Target, the Immunity protein 12 domain-containing protein of Apibacter adventoris (possibly a single domain of it): MDIYLNSAFGGESKAKNTLFSLNIVIRKSLKKVFNDFHIEKVKEIEFYLGFNGDLTKYKETSGIYSPRYSSKKESFVVNIIFDDTKWGDNQIENKRIFITELETYFFDAGVILNNKLKKIKIEFNLNEYKARIKKALYNV

Starting design, a 78-residue minibinder: GAEEVARELLERLDKESREGQRFLQRVADYIDNELMIELVGALMAADRERLVEILERIEKEAPDAFDLIREYLARLGQ

Folding the sequences together gives this model.
């Protein structure tokens, strides 16, 4: 299964440089950990990561937006919006906060995908998916 | 060589676009994390001299990654 982790970070945010490289490393870990994990009718999962400060119309709410599954493309795509008000000058702490929130949103994305696949009589091991997410995130 | 590839990356790669980010994520599959972090750092800073040094290391240590970069740049020239 192929996994992509795209940054929707725009502008001149100082966190942009740190998160851009971190997202690539996290995606590499996800792909490695998920290499032998298969979901029927899912060839690709693609995440778009942004901040609510960069996307002003998402005023006060972080979370998952626009989850979409295509059985024809065998792809699942999700937007995730992070709350950047918790981020400061300490990049180690910013990374910790980011990974903690990523874990939560990746778990929720898995629940959403599971519900969408149930409609077409497809199941996957959601508990194993969650365990693999945790392994990928805390081995970077 | 590495000087020409560095110049083309700085001139032609849209590193914030969907396709540019997917390209960089594919390159990351071929090199270790430390080298990938250095590569992204040089690209984000537009540091040509540093980028040349990093690409010389990639060409020597991970020739498959270097070939992938050259193939991508060739497609951008189409």
């Amino acid at each position: 299964m192929d996994i992509y982790l795209n940054s929707a970070f725009g502008g001149e945010s100082k966190a942009k440089n740190t998160l851009f490289s971190l997202n690539i490393v996290i995606r590499k870990s996800l792909k490695k950990v998920f290499n032998d994990f298969h979901i029927e009718k899912v060839k690709e999962i693609e995440f778009y990561l942004g901040f609510n400060g960069d996307l002003t119309k998402y005023k006060e709410t972080s979370g998952i937006y626009s989850p979409r599954y295509s059985s024809k493309k065998e792809s699942f795509v999700v937007n995730i919006i992070f709350d950047d008000t918790k981020w400061g000058d300490n990049q180690i702490e910013n990374k910790r906060i980011f990974i903690t929130e990523l874990e939560t949103y990746f778990f929720d994305a898995g629940v959403i995908l599971n519900n969408k696949l149930k409609k077409i009589k497809i199941e996957f091991n959601l508990n194993e998916y969650k365990a693999r997410i945790k392994k990928a995130l805390y081995n970077v | 060589g590495a000087e020409e590839v560095a110049r083309e990356l700085l001139e032609r790669l849209d590193k914030e676009s969907r396709e540019g980010q997917r390209f960089l994520q594919r390159v990351a599959d071929y090199i270790d994390n430390e080298l990938m972090i250095e590569l992204v750092g040089a690209l984000m800073a537009a540091d040509r001299e540093r980028l040349v040094e990093i690409l010389e290391r990639i060409e020597k240590e991970a020739p498959d990654a270097f070939d992938l970069i050259r193939e991508y740049l060739a497609r951008l020239g189409q």

The site combined a helical surface of the target, including F20, S21, I24, V25, R27, K28 and K31, with neighboring strands that carried Y4, L5, N6, S7, E44, E46 and Y48. It thus offered hydrophobic side chains, a basic patch and an acidic patch. The binder faced it mainly with helices 2 and 3. All structures and binding effects described here were computed, and none was measured experimentally.

## Variant 1: N33D

In binder helix 3, N33 packed against target V25 and hydrogen-bonded to target K28. The substitution N33D replaced its amide with a carboxylate. The predicted effect on binding was downward, and the starting sequence remained the working design.

The variant could not be placed reliably on the target. An aspartate near a lysine might have seemed attractive, but a charge beside V25 may have been costly to shield from water. Without a dependable structure, this remained conjecture.

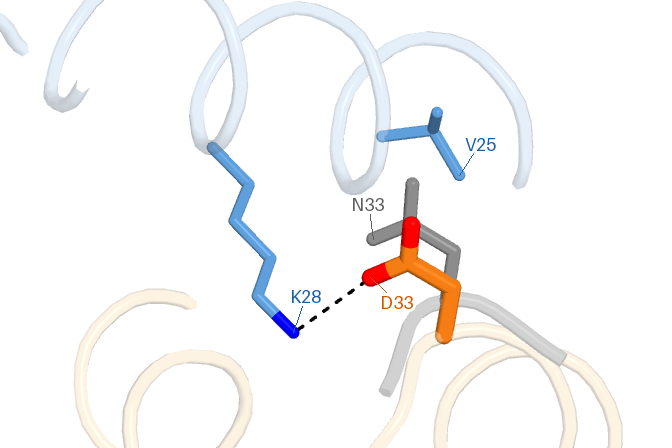
N33D near target V25 and K28, with the old side chain in gray, the new one in orange and target residues in blue. These views use one predicted model apiece and draw its polar contacts as dashes; the text counts only contacts that most of the models share.

## Variant 2: Q25N and D29F

Both substitutions lay in binder helix 2. Q25 packed against target Y4 and R27 and hydrogen-bonded to N6 and the L5 backbone, while its own backbone bonded to R27. D29 formed salt bridges with target R27 and K31. By the model's reckoning, the Q25N/D29F variant was a far weaker binder than the working design, and it was set aside.

No trustworthy binding arrangement emerged. The shorter asparagine may have failed to reach the strand, and phenylalanine could not form salt bridges, but the two effects could not be separated.

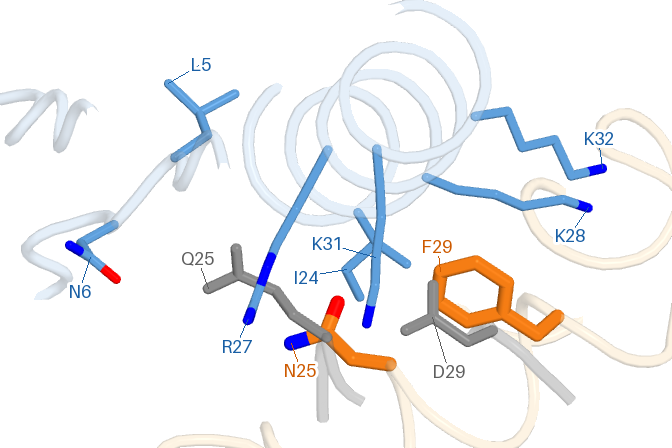
Q25N and D29F with target L5, N6, I24, R27, K28, K31 and K32.

## Variant 3: K15I

K15, in a binder loop, only grazed target F20 and was replaced with isoleucine. The K15I complex was predicted to hold together about as tightly as that of the working design, so lysine was retained.

I15 did pack against F20, a chemically reasonable pairing. A hydrophobic contact made from a loop at the edge of the interface apparently added little.

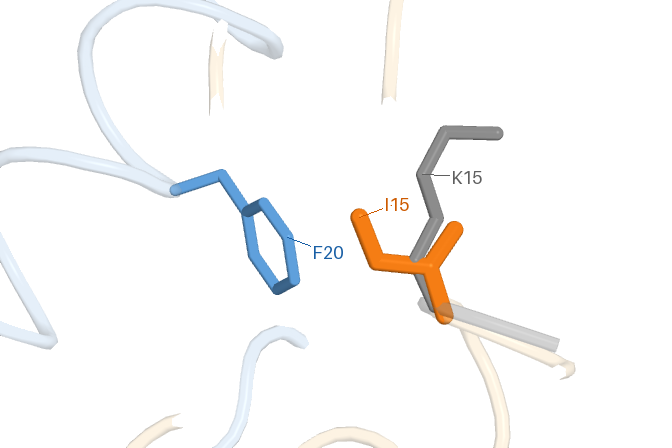
K15I beside target F20.

## Variant 4: M36A

M36, in binder helix 3, rested against target I24, and M36A trimmed it to a methyl group. Our calculations indicated that the substitution favored complex formation, and this variant became the working design.

A36 scarcely reached I24. Elsewhere, binder Q25 gained packing against target L5 and binder A28 against target K28, while binder N33 lost its hydrogen bond to K28. Removing a long side chain probably let helix 2 settle more closely on the target, outweighing the lost contacts.

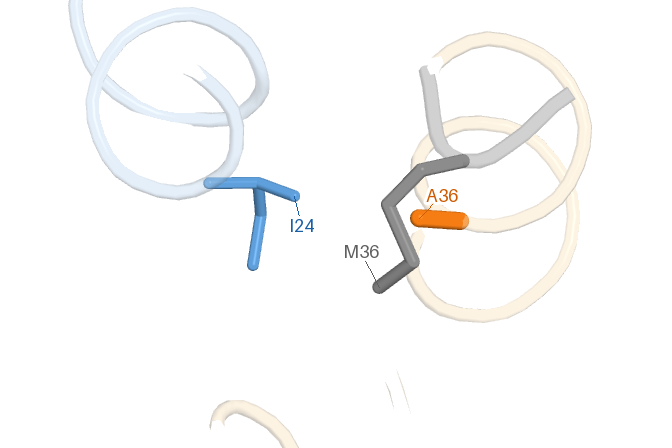
M36A beside target I24.

## Variant 5: R18H

In the working design, R18 of helix 2 formed salt bridges with target E44 and E46, packed against E46 and Y48, and hydrogen-bonded to Y48. Taken on its own, R18H appeared in the calculations to disfavor binding, and it was not kept.

H18 packed against target N6 and Y48, and binder M44 picked up a contact with target K16, but the salt bridges and hydrogen bond disappeared. Histidine, shorter and mostly uncharged, was probably a poor partner for the acidic patch.

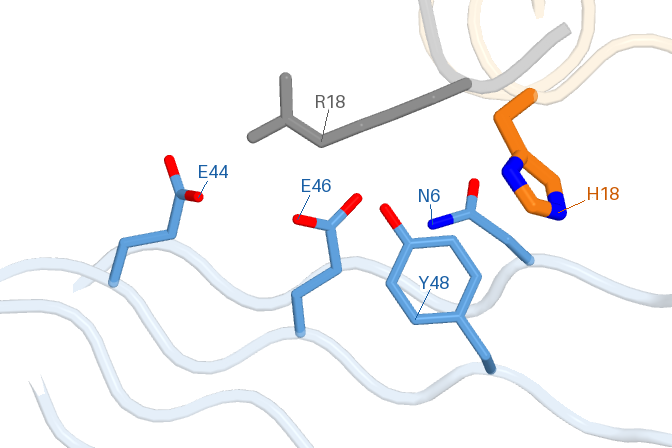
R18H among target N6, E44, E46 and Y48.

## Variant 6: D29L

Binder D29 now formed a salt bridge with target R27 and packed against K31. D29L exchanged it for a hydrophobic side chain of similar shape. Predicted binding moved sharply downward, and aspartate stayed.

The model found no convincing placement for this variant. Unlike variant 2, it isolated position 29, and it suggested that the basic patch needed a compensating charge that leucine could not supply.

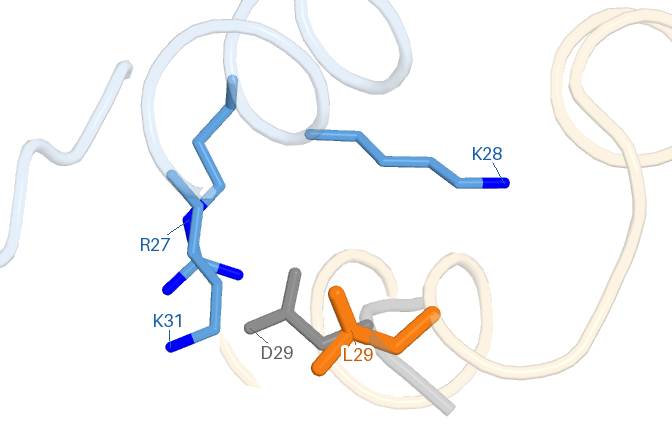
D29L facing target R27, K28 and K31.

## Variant 7: G41D

G41, in binder helix 3, had no persistent contact with the target and was changed to aspartate. The model rated the G41D variant a stronger binder than the working design. The substitution was carried forward alongside M36A.

D41 hydrogen-bonded to target S21. A short carboxylate suits a serine hydroxyl, and the likely benefit was a new polar contact from a previously unused position. Replacing a flexible glycine may also have steadied the helix.

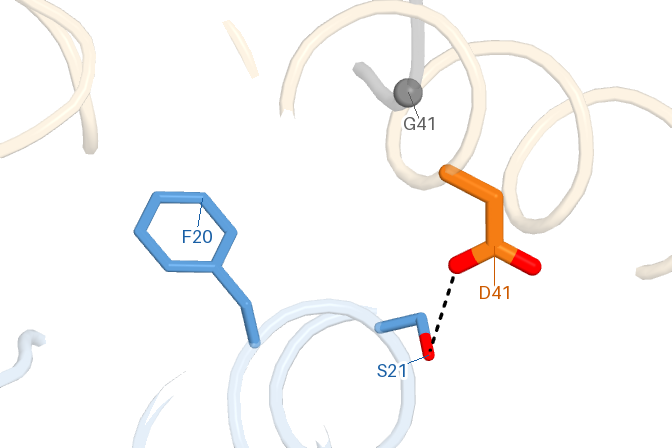
G41D near target F20 and S21.

## Variant 8: D29H

D29H placed histidine where the binder's aspartate was paired with both target R27 and K31. The resulting complex was predicted to be far less tight than that of the working design, which stayed unchanged.

The binder again lacked a well-defined position on the target. Histidine can form hydrogen bonds but carries no negative charge, so polarity alone seemed insufficient here.

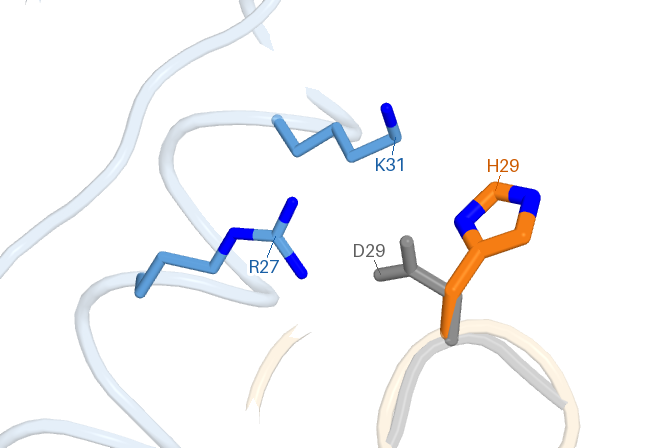
D29H near target R27 and K31, with the variant superimposed on the earlier design's pose.

## Variant 9: E16N

Binder loop residue E16 had begun with a salt bridge to target K16, but in the working design it merely brushed target S7. Our calculations indicated that E16N was roughly neutral toward complex formation, and it was not adopted.

N16 packed against F9, in a target loop. Because the glutamate was no longer paired, removing its charge probably cost little, and the new contact brought no evident gain.

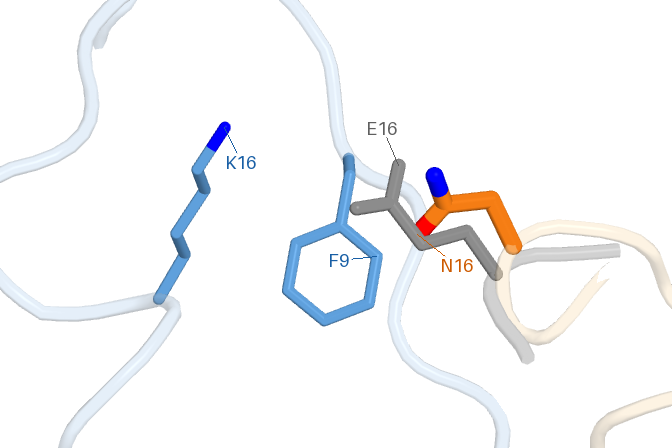
E16N near target F9 and K16.

## Variant 10: I31Y

I31, in the loop between binder helices 2 and 3, hydrogen-bonded to target K28 through its backbone. Considered alone, I31Y was predicted to disfavor binding, so isoleucine was kept.

Y31 made the same backbone bond and nothing new, and the contacts therefore did not explain the result. The larger ring may have fitted less well within the binder itself.

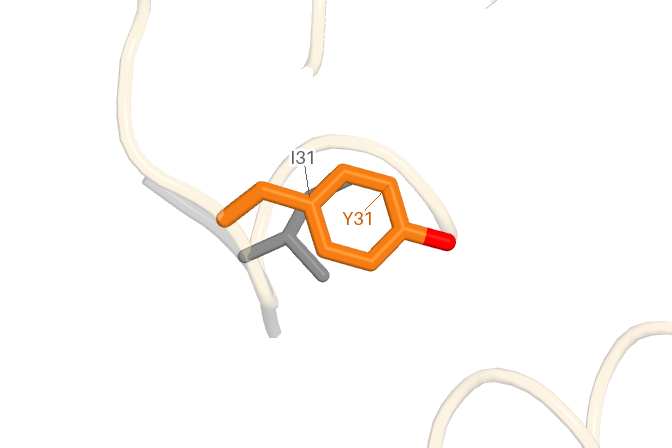
I31Y in the binder, with no target residue close enough to be drawn.

## Variant 11: R18E

R18E reversed the charge of the binder arginine that formed a salt bridge with target E46 and both packed against and hydrogen-bonded to Y48. Computed binding went steeply downward, and the variant was discarded.

E18 preserved both interactions with Y48 but put a negative charge close to E46. Binder N33 regained its bond to target K28, whereas binder Q25 and R26 lost packing against Y4, and D29 against K31. Repulsion was the likely cause, and it fitted the trend at position 18: removing the positive charge was unfavorable, and reversing it was more so.

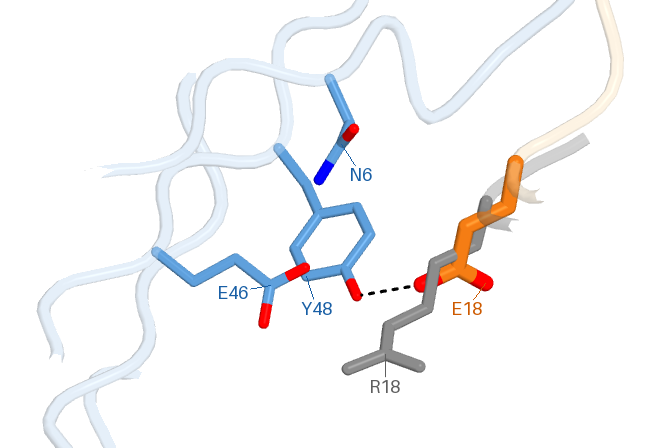
R18E with target N6, E46 and Y48.

## Variant 12: D29K and V40W

Binder D29 was paired with target R27 and K31, while V40 in helix 3 nestled against target F20, S21 and I24. According to the model, the D29K/V40W variant bound far more weakly than the working design, and neither substitution was retained.

No reliable complex was obtained. Lysine would have faced like charges, and tryptophan may have overfilled the space that valine occupied. Since other substitutions at position 29 had been very damaging on their own, this variant revealed little about position 40.

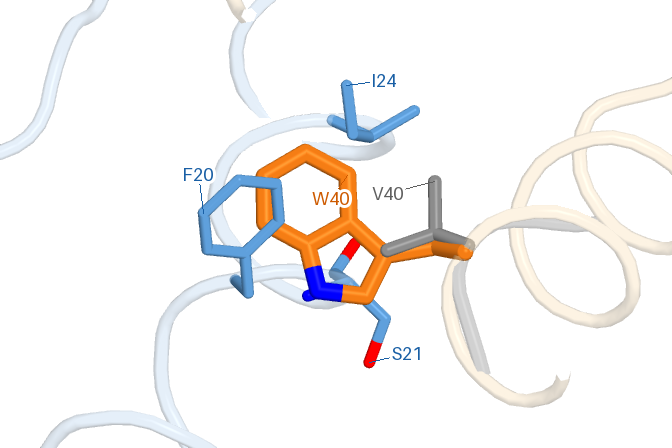
V40W near target F20, S21 and I24, with the variant superimposed on the earlier design's pose.

## Variant 13: E16W

E16W introduced a large aromatic side chain where the binder's glutamate lay only lightly against target S7. The modelled complex was about as tight as that of the working design, and glutamate remained.

W16 packed against target F9, K16 and F20. Together with K15I and E16N, this suggested that the loop tolerated varied chemistry but contributed little, even when it touched more of the target.

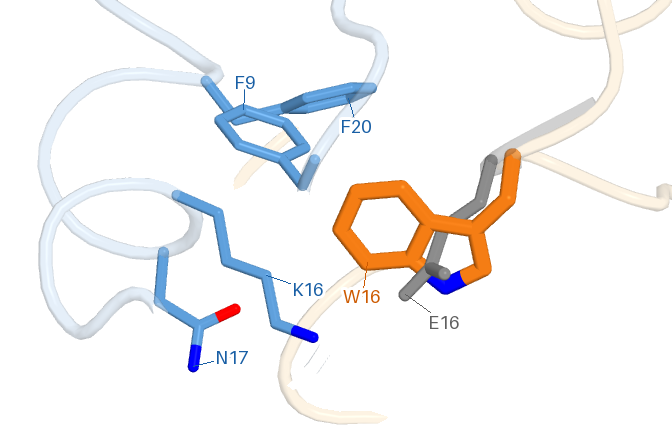
E16W among target F9, K16, N17 and F20.

## Variant 14: Q25L and I37H

Binder Q25 packed against target Y4, I24 and R27 and retained its hydrogen bonds to L5, N6 and R27. I37, in binder helix 3, lay against target V25. The calculations indicated that Q25L with I37H strongly disfavored complex formation, and the pair was dropped.

The binder shifted on the target. L25 packed against R27 and K28 without the glutamine's hydrogen bonds, while H37 bonded to S21 and packed against target L22 and V25. Binder Q21 gained a hydrogen bond to R27, and N33 gained bonds to K28 and the backbone of target N139. However, Q21 lost its packing against N6, and R18 lost its salt bridge to E46 and hydrogen bond to Y48. Leucine's inability to bond to the strand may have released that side of the interface, although I37H could also have driven the shift.

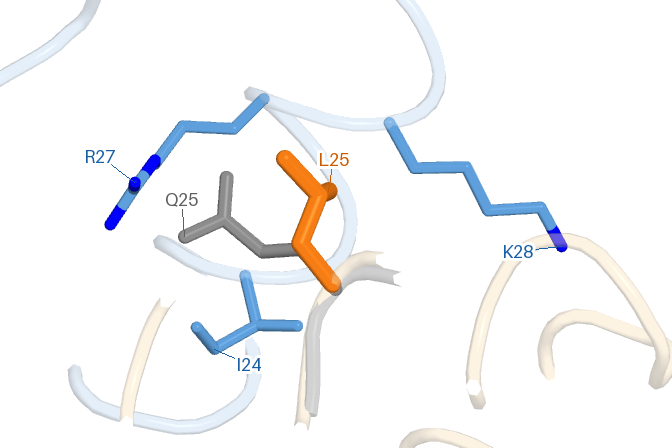
Q25L near target I24, R27 and K28, with the old binder superimposed on the new pose.

## Variant 15: R22M

R22, in binder helix 2, packed against target Y4 and formed salt bridges with E44 and E46. By itself, R22M appeared to weaken predicted binding, and arginine was retained.

M22 still packed against Y4 but could not pair with the glutamates. The comparison suggested that the arginine's charge mattered beyond the packing its long side chain provided.

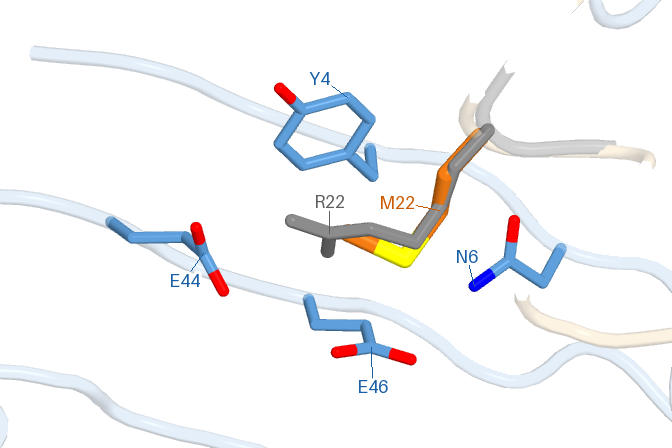
R22M with target Y4, N6, E44 and E46.

## Variant 16: R26H and I37V

R26 in binder helix 2 packed against target Y4, and I37 in helix 3 against target V25. With R26H and I37V together, predicted binding moved upward, and both were carried forward.

H26 kept the packing against Y4 and added a hydrogen bond to it, while the smaller V37 packed against S21 in place of V25. The new bond, an easier fit for helix 3, or both could have been responsible, as neither substitution was tested alone.

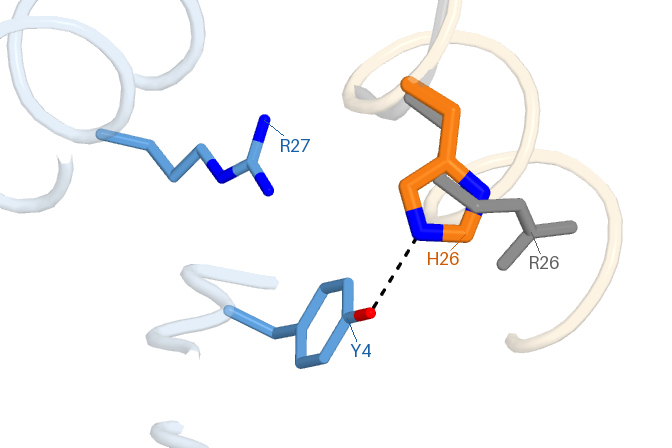
R26H near target Y4 and R27.

## The final design

Variant 16 was the best design overall, combining R26H, M36A, I37V and G41D. Its interface was modelled with confidence, and it was predicted to bind far better than the starting design.

Final sequence: GAEEVARELLERLDKESREGQRFLQHVADYIDNELAVELVDALMAADRERLVEILERIEKEAPDAFDLIREYLARLGQ

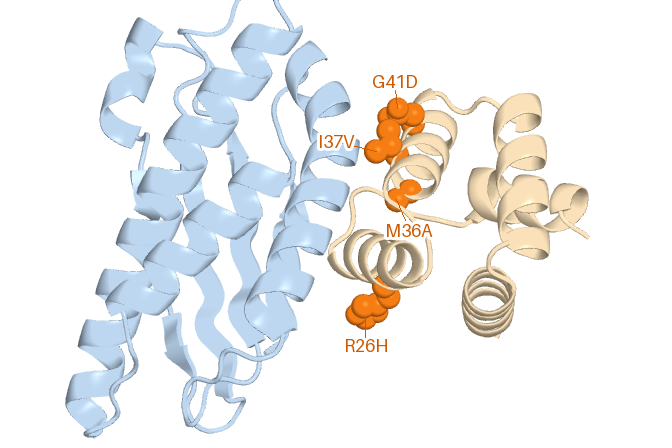
The whole final complex, with the target in pale blue, the binder in pale orange and side chains that differ from the start as orange spheres.

## What the target wants from a binder

The predictions favored complementary charges along binder helix 2: arginines at 18 and 22 for target E44 and E46, and aspartate at 29 for target R27 and K31. Between them, binder Q21 and Q25 hydrogen-bonded to the target strand spanning L5 to S7, and H26 engaged Y4. Glutamine at 25 seemed worth preserving, although it was only ever changed alongside another residue.

Against the target helix, the predictions favored compact side chains: alanine at 36, aspartate at 41 to bond with S21, and valine at 37, which was supported only jointly with H26. Binder L24, V40 and M44 provided hydrophobic cover for target F20.

The changes to avoid were removing or reversing the charge at 18 or 29, removing it at 22, and introducing aspartate at 33 or tyrosine at 31. Extra packing from loop positions 15 and 16 offered no clear predicted benefit.